Minibinder design against a RimJ/RimL family N-acetyltransferase

The binder covers a surface formed by a short target helix, its flanking loops and a neighboring stretch of chain. The target is a RimJ/RimL family protein N-acetyltransferase from Actinomycetes, and the binder has 80 residues. All structures are computed, and every statement about binding is a prediction from a modeled interface, not a measurement.

Target sequence: MSQYALRAPRPEDAAAVATFQTMVWNDAYATLVPREYLERTTAEVRRRRWQERIEAGQRRIMLAEQADEDGSGLIGVASAGAKDGGLELMTLYVARSHWGTGVAAALLQAVIGDAAAHLWVFEANPRAIAFYGKHGFTPDGTGKIDPDTGLPEIQLTRG

Starting binder: GVREDVEELIRLAREFGDEEAVRNIERAFARGEDARLLFQAYVLRNKLRKSPDATPELREAIERLIAIFEFLFKFEAFSD

A model of the two together, with the target as the first chain:
């Protein structure tokens, strides 16, 4: 059975979150972006960003961890905060081993509840897009090219 | 089968008057993009939930159709 718990991060979690994010992000997108992007966007770059985010306390951040004692235990991370005049879901990653278990929905609920919100999602990830649709998000017709990756994004809104 | 279910989704979108949804559904089906089809069904449901003009019958029909697509597309991957 998939057993997991949600908790808020501490600054010392930044390294584990960064390693987790790097693994999940690269699994999803590494073949779609230039190698130079992968080489400059390292786990250490992400660690510093996560440490700053956690210490600043301006985002709502939640981690999901396996209940067992083996390994690091991280299976998900979500974050949300104020941006562009509204509440933005900024981060949502779940380990492939826990897809379909409810972890993503639990993280989403933990960081934005039932609130109105917006997000940007890569157009090349139809699985993520469908998940957000299930949870009330609808395209608002805007899109952009992410300048760091070159990948197209669409904006989805709820509320 | 799947074609009949997609035709029903299109019928519901037309009954609601959402021609953009019809085009998006047709495009996703023509390309064999199951997750995008399911996304379009969710988008229609989300619009219907917010619309005072949606009949209970229309709202119920979209929920039944979503359940069918979730099953056919092995939706455990999308339920998360």

At the start, binder helix 3 lies along the target from Glu123 to Pro139. Binder Glu70, in helix 4, forms a salt bridge with target Lys134, and Phe78, in helix 5, rests against target Arg127. Each step edits the template, meaning the best design so far, and is compared with it.

Step 1. The variant has isoleucine in place of Arg36, and the predicted verdict is a greatly impaired binder. In the template, this helix 3 arginine hydrogen-bonds to the backbone of target Glu123 and lies against Pro126. The variant cannot be placed reliably, perhaps because a short, branched hydrocarbon offers neither that reach nor a hydrogen-bond donor. Arg36 stays.

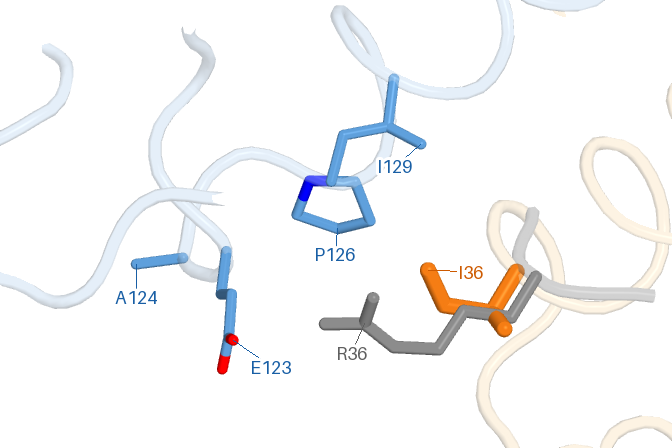
Isoleucine in place of Arg36 near target Glu123 and Pro126, with the old side chain gray, the new one orange and target residues blue. Each close-up shows one of several predicted models, with close polar atoms joined by dashes; the discussion ignores those that don't recur across predictions.

Step 2. Incorporating glutamine in place of Asp80 is predicted to boost affinity. The aspartate at the binder's C-terminus has no lasting contact, whereas the longer, neutral glutamine reaches target Trp99. Binder Val43 and Asn46 also gain contact with target Thr138, so the benefit may extend beyond the tail. This variant becomes the template.

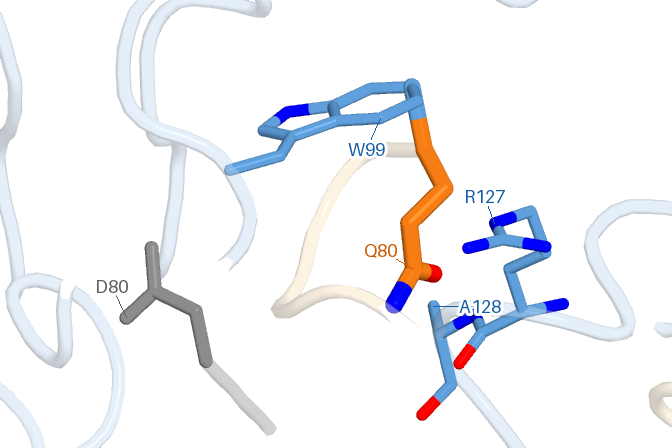
Glutamine in place of Asp80 near target Trp99 and Arg127, with the old binder laid onto the new pose.

Step 3. Methionine in place of Phe39 is computed to bind far more weakly than the template. The helix 3 phenylalanine sits against target Ile129, Ala130, Gly133 and Pro139, and without it the model finds no dependable pose. Methionine is also hydrophobic, so the site probably cares about shape as well. Phe39 is kept.

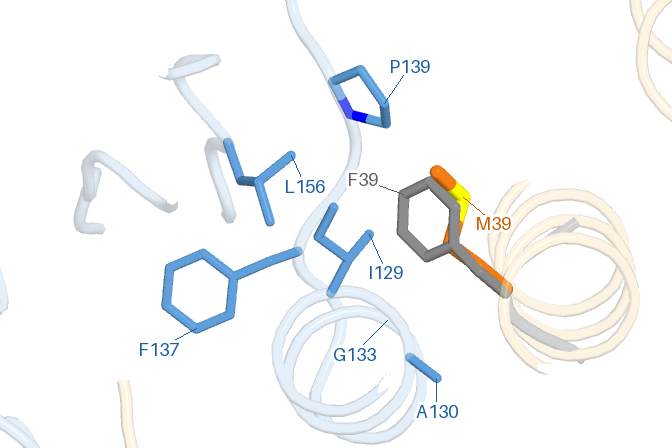
Methionine in place of Phe39, with target Ile129, Ala130, Gly133 and Pro139.

Step 4. For histidine in place of Arg36 and lysine in place of Arg45, the prediction is that binding is sharply down. These helix 3 arginines hydrogen-bond to the target backbone, Arg36 at Glu123 and Arg45 at Gly133 and Lys134. Both replacements are shorter, and no trustworthy complex emerges. Neither edit can be blamed individually, and both are dropped.

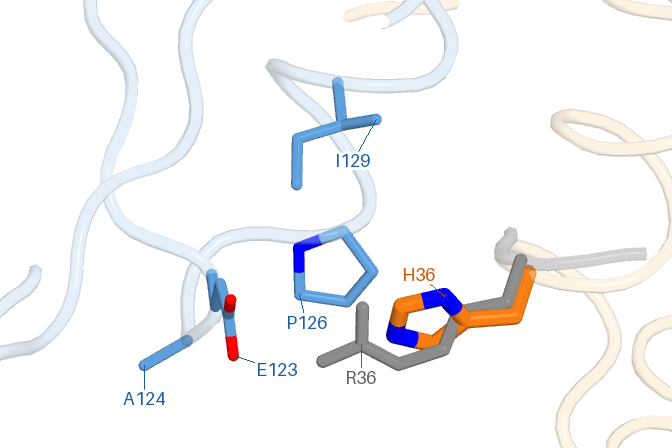
Histidine in place of Arg36, near target Glu123 and Pro126.

Step 5. With phenylalanine in place of Ala35, the target is expected to be bound better than by the template. The helix 3 alanine touches only target Pro126. The ring keeps that contact and extends to Arg127, plausibly covering proline and arginine surface that a methyl group leaves open. The edit is carried forward.

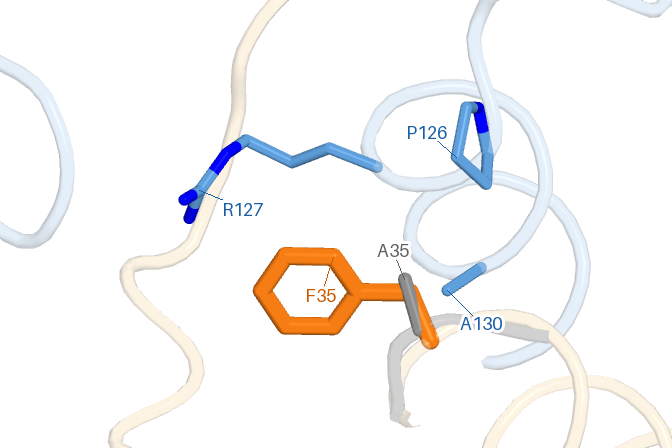
Phenylalanine in place of Ala35, beside target Pro126 and Arg127.

Step 6. With tyrosine in place of Phe78, modeled binding holds about steady. In the current template, this helix 5 ring lies against target Ala104 and Phe131. The tyrosine meets Trp99 instead, apparently trading one hydrophobic contact surface for another. The template is unchanged.

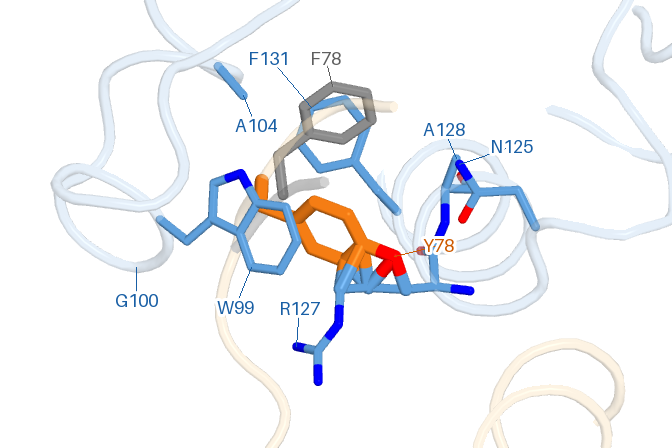
Tyrosine in place of Phe78, among target Trp99, Ala104 and Phe131.

Step 7. The variant has tyrosine in place of Arg36, and the predicted verdict is a roughly equivalent binder. Tyrosine preserves the hydrogen bond to the backbone of target Glu123 and the contact with Pro126, and it adds Ile129. This suggests that a long side chain able to donate a hydrogen bond matters more here than positive charge. With no clear gain, Arg36 remains.

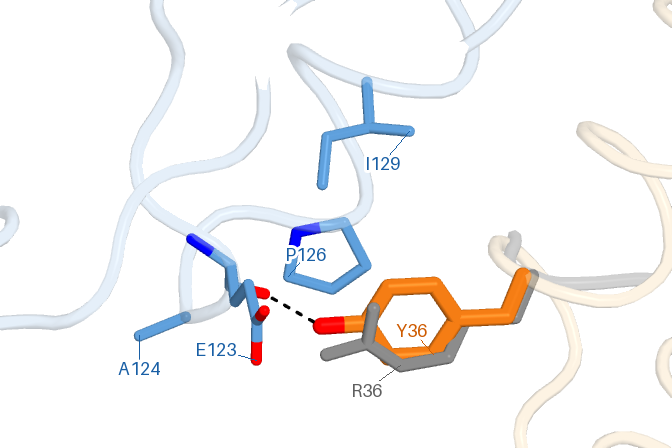
Tyrosine in place of Arg36, with target Glu123, Pro126 and Ile129.

Step 8. Incorporating alanine in place of Glu76 is predicted to reduce affinity. The helix 5 glutamate only grazes target Trp99, Gly100 and Arg127, and alanine makes no consistent contact. Such light contacts explain little, though the lost negative charge near Arg127 may matter. The edit is discarded.

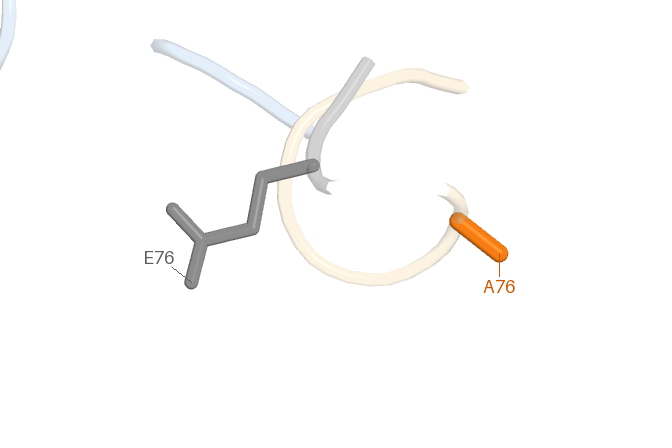
Alanine in place of Glu76, with the old binder laid onto the new pose and no target residue close enough to draw.

Step 9. Lysine in place of Phe71, together with tyrosine in place of Phe78, is computed to bind more strongly than the template. Position 71, in helix 4, has no stable target contact as either residue. Tyr78 keeps the phenylalanine's contacts with target Ala104 and Phe131 and adds Arg127. Since tyrosine alone makes little difference in step 6, Lys71 seems to contribute, alone or in combination, perhaps by changing how helix 5 settles. Both edits enter the template.

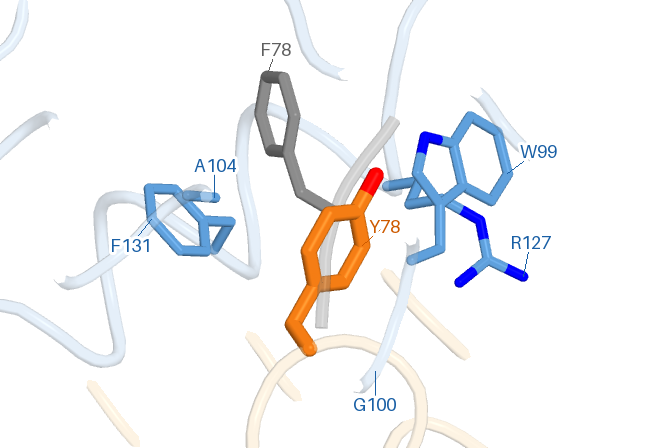
Tyrosine in place of Phe78 near target Ala104, Arg127 and Phe131, with the old binder laid onto the new pose.

Step 10. For aspartate in place of Tyr42, the prediction is that binding is steeply down. The helix 3 tyrosine covers target Ala130, Gly133 and Lys134, where the small alanine and glycine leave room for a ring. The variant has no credible pose, probably because aspartate removes that cover and brings a charge to a poorly suited surface. Tyr42 stays.

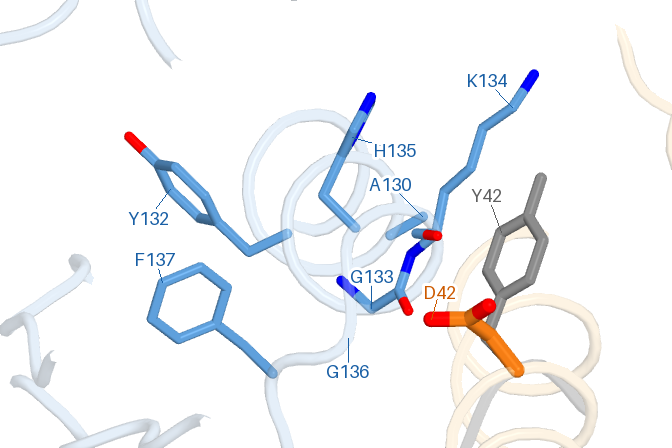
Aspartate in place of Tyr42 near target Ala130, Gly133 and Lys134, with the variant laid onto the earlier design's pose.

Step 11. With glutamate in place of Phe75 and lysine in place of Glu76, the target is expected to be bound far worse than by the template. In helix 5, Phe75 nestles against target Arg127, Ala130 and Phe131, while Glu76 just brushes Gly100. The variant's placement is uncertain. Losing the ring and reversing the neighboring charge are both plausible causes, and neither edit is retained.

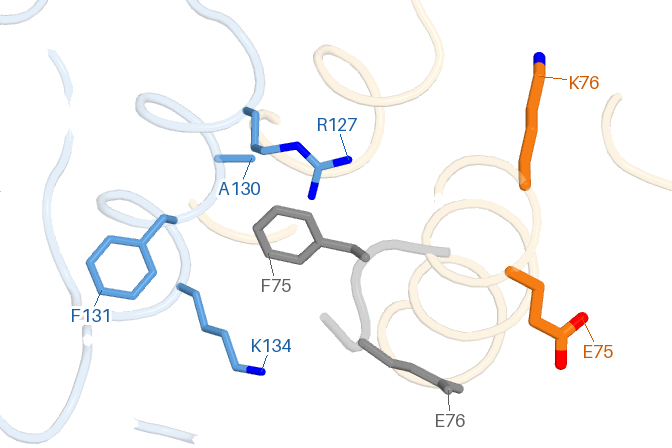
Glutamate in place of Phe75 and lysine in place of Glu76 near target Arg127, Ala130 and Phe131, with the variant laid onto the earlier design's pose.

Step 12. With glutamine in place of Asn46, modeled binding deteriorates. The helix 3 asparagine hydrogen-bonds to the backbone of target Gly133 and Phe137. Glutamine still touches Gly136 and Thr138 but loses those bonds, and binder Arg45 loses its bond to Gly133. The extra methylene appears to push the amide out of register, and Asn46 is kept.

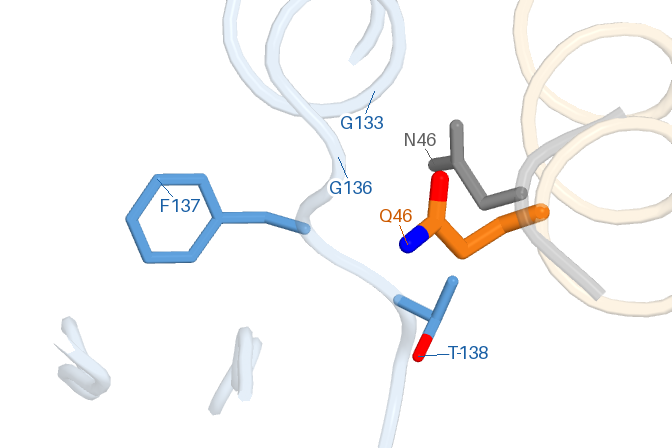
Glutamine in place of Asn46, with target Gly133, Gly136, Phe137 and Thr138.

Step 13. The variant has valine in place of Phe39, and the predicted verdict is an impaired binder. Valine retains target Ile129 and Ala130 but falls short of Gly133, Pro139 and Leu156, all of which the ring now reaches. A new contact between binder Leu38 and target Ala130 apparently does not compensate. The contacts do not explain why valine costs less than methionine. The template stands.

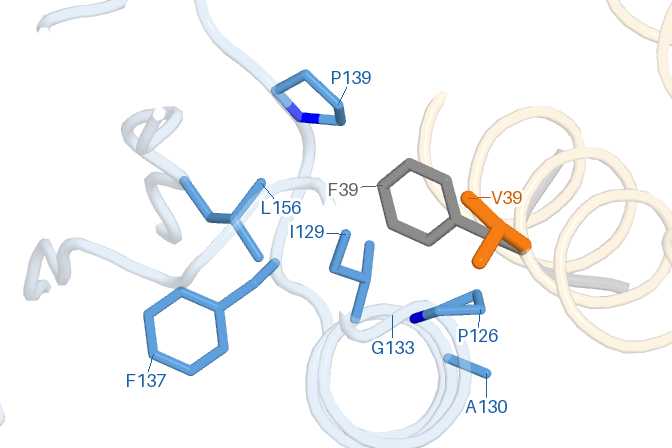
Valine in place of Phe39, with target Ile129, Ala130, Pro139 and Leu156.

Step 14. Incorporating tyrosine in place of Arg36 and glutamine in place of Arg45 is predicted to reduce affinity. Tyr36 makes the same contacts as in step 7, where it is about neutral on an earlier template, so suspicion falls on Gln45. That residue loses the arginine's backbone bonds to target Gly133 and Lys134, and binder Asn46 lets go of Gly133, Gly136 and Phe137. Arg45 and Asn46 seem to support each other. Both edits are dropped.

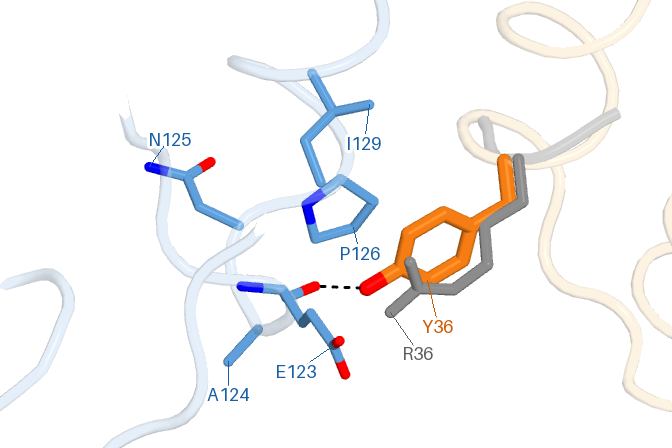
Tyrosine in place of Arg36, beside target Glu123, Pro126 and Ile129.

Step 15. Leucine in place of Glu76 is computed to bind more weakly than the template. Like glutamate, leucine skims target Gly100, and it also lightly touches Arg127. Hydrophobic bulk seems a poor substitute for the carboxylate at this edge, although the contacts show no clear loss. Glu76 remains.

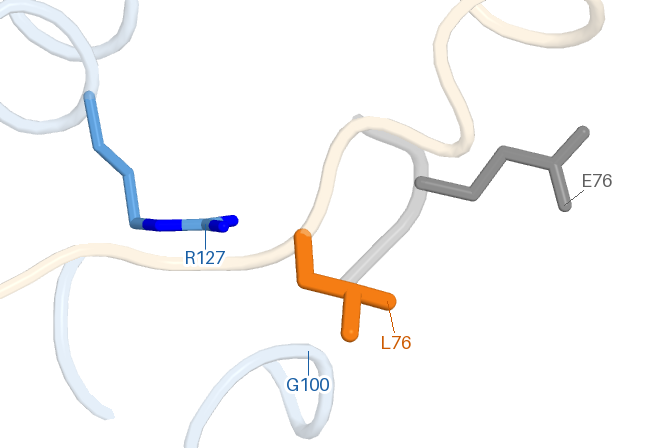
Leucine in place of Glu76 near target Gly100 and Arg127, with the old binder laid onto the new pose.

Step 16. For tyrosine in place of Phe39, the prediction is that binding is down by a wide margin. The binder shifts on the target, and the ring keeps Ile129, Ala130 and Gly133 but loses Pro139 and Leu156. The added hydroxyl probably has neither room nor a partner in this hydrophobic site. The edit is not adopted.

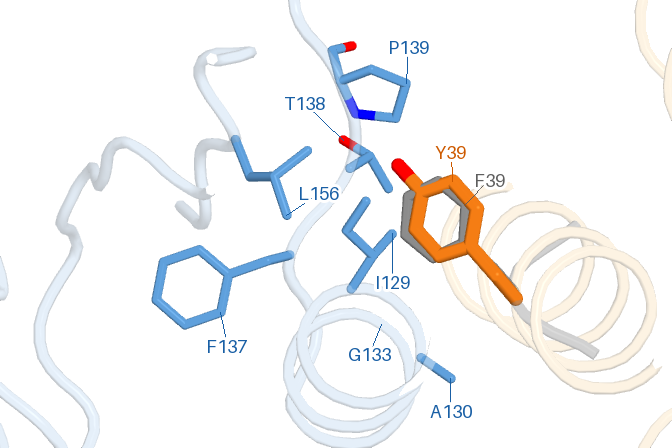
Tyrosine in place of Phe39, among target Ile129, Gly133, Pro139 and Leu156.

Step 17. With tryptophan in place of Arg45 and tyrosine in place of Gln80, the target is expected to be bound worse than by the template. Trp45 has only glancing contact with target Gly133 and Lys134, without the arginine's hydrogen bonds, and binder Asn46 loses its bond to Phe137. The tail exchanges a faint touch on target Gly102 for one on Gly100. The lost bonds are the likelier cause, but the edits are not tested separately, and neither is kept.

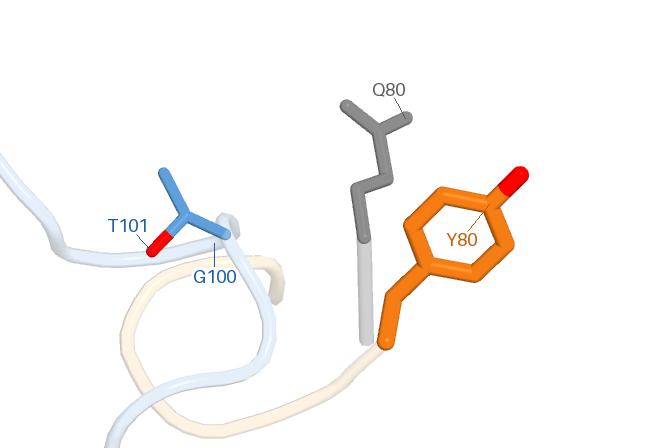
Tyrosine in place of Gln80, near target Gly100 and Thr101.

Step 18. With tryptophan in place of Glu76, modeled binding deteriorates. Both side chains make only marginal contact with target Gly100, so the contacts do not explain the result. Alanine, leucine and tryptophan differ widely in size yet all fare worse, which hints that glutamate's charge or polarity is what counts. The template keeps Glu76.

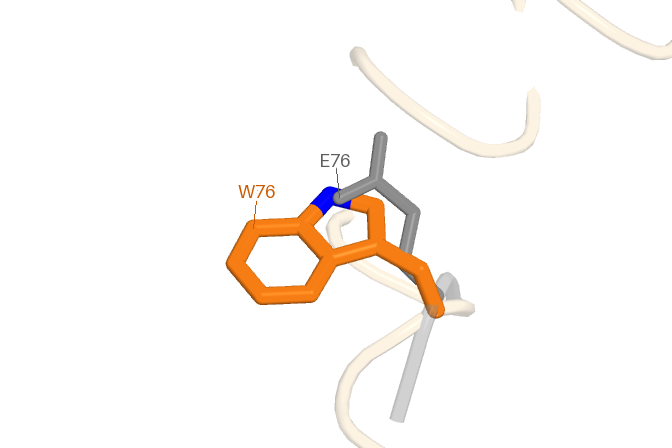
Tryptophan in place of Glu76, with no target residue close enough to draw.

Step 19. The variant has lysine in place of Arg36 and serine in place of Glu70, and the predicted verdict is a severely impaired binder. No reliable pose is found. Lysine may not reproduce the arginine's hold on target Glu123 and Pro126, and serine cannot form the salt bridge to Lys134. Either could be responsible, and both are discarded.

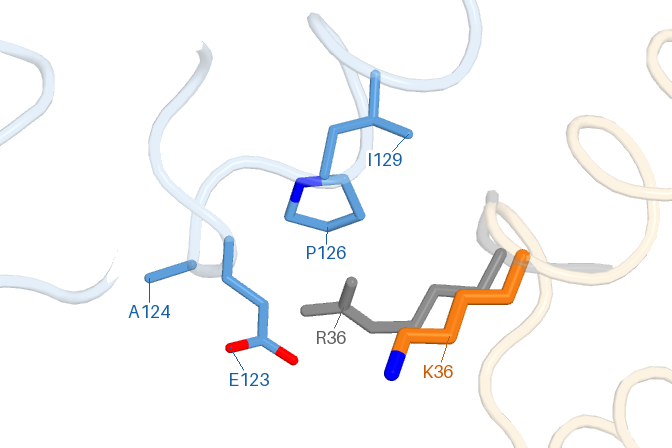
Lysine in place of Arg36 near target Glu123 and Pro126, with the variant laid onto the earlier design's pose.

The best design overall comes from step 9 and carries Phe35, Lys71, Tyr78 and Gln80. It is predicted to bind far better than the starting design, with a confidently modeled interface.

Final binder: GVREDVEELIRLAREFGDEEAVRNIERAFARGEDFRLLFQAYVLRNKLRKSPDATPELREAIERLIAIFEKLFKFEAYSQ

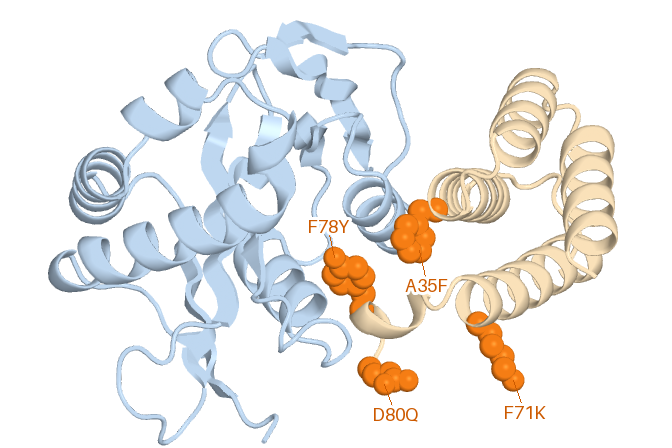
The whole final complex, with the target pale blue, the binder pale orange and side chains that differ from the start shown as orange spheres.

For this target, the predictions favor aromatic side chains over the helix that begins at Pro126. Binder Phe35 covers target Pro126 and Arg127, Tyr42 lies over Ala130 to Lys134, and Phe39 fills the site bounded by Ile129, Pro139 and Leu156. From helix 5, Phe75 and Tyr78 meet target Arg127 and Phe131, while Ala77 touches Trp99 and makes a backbone hydrogen bond with Gly100.

The predictions also favor polar groups that reach the target backbone at both ends of that helix. Position 36 takes arginine or tyrosine toward Glu123, and Arg45 and Asn46 together hold the stretch from Gly133 to Phe137. Binder Glu70 pairs with target Lys134, though its value is not isolated. Despite making little contact, Glu76, Gln80 and, alongside Tyr78, Lys71 are preferred.

The changes to avoid, by these predictions, are methionine, valine or tyrosine at 39, isoleucine at 36, aspartate at 42, glutamine at 46 and hydrophobic residues at 76. Replacing Arg45 or Phe75 also looks risky, although those positions are only changed alongside other edits.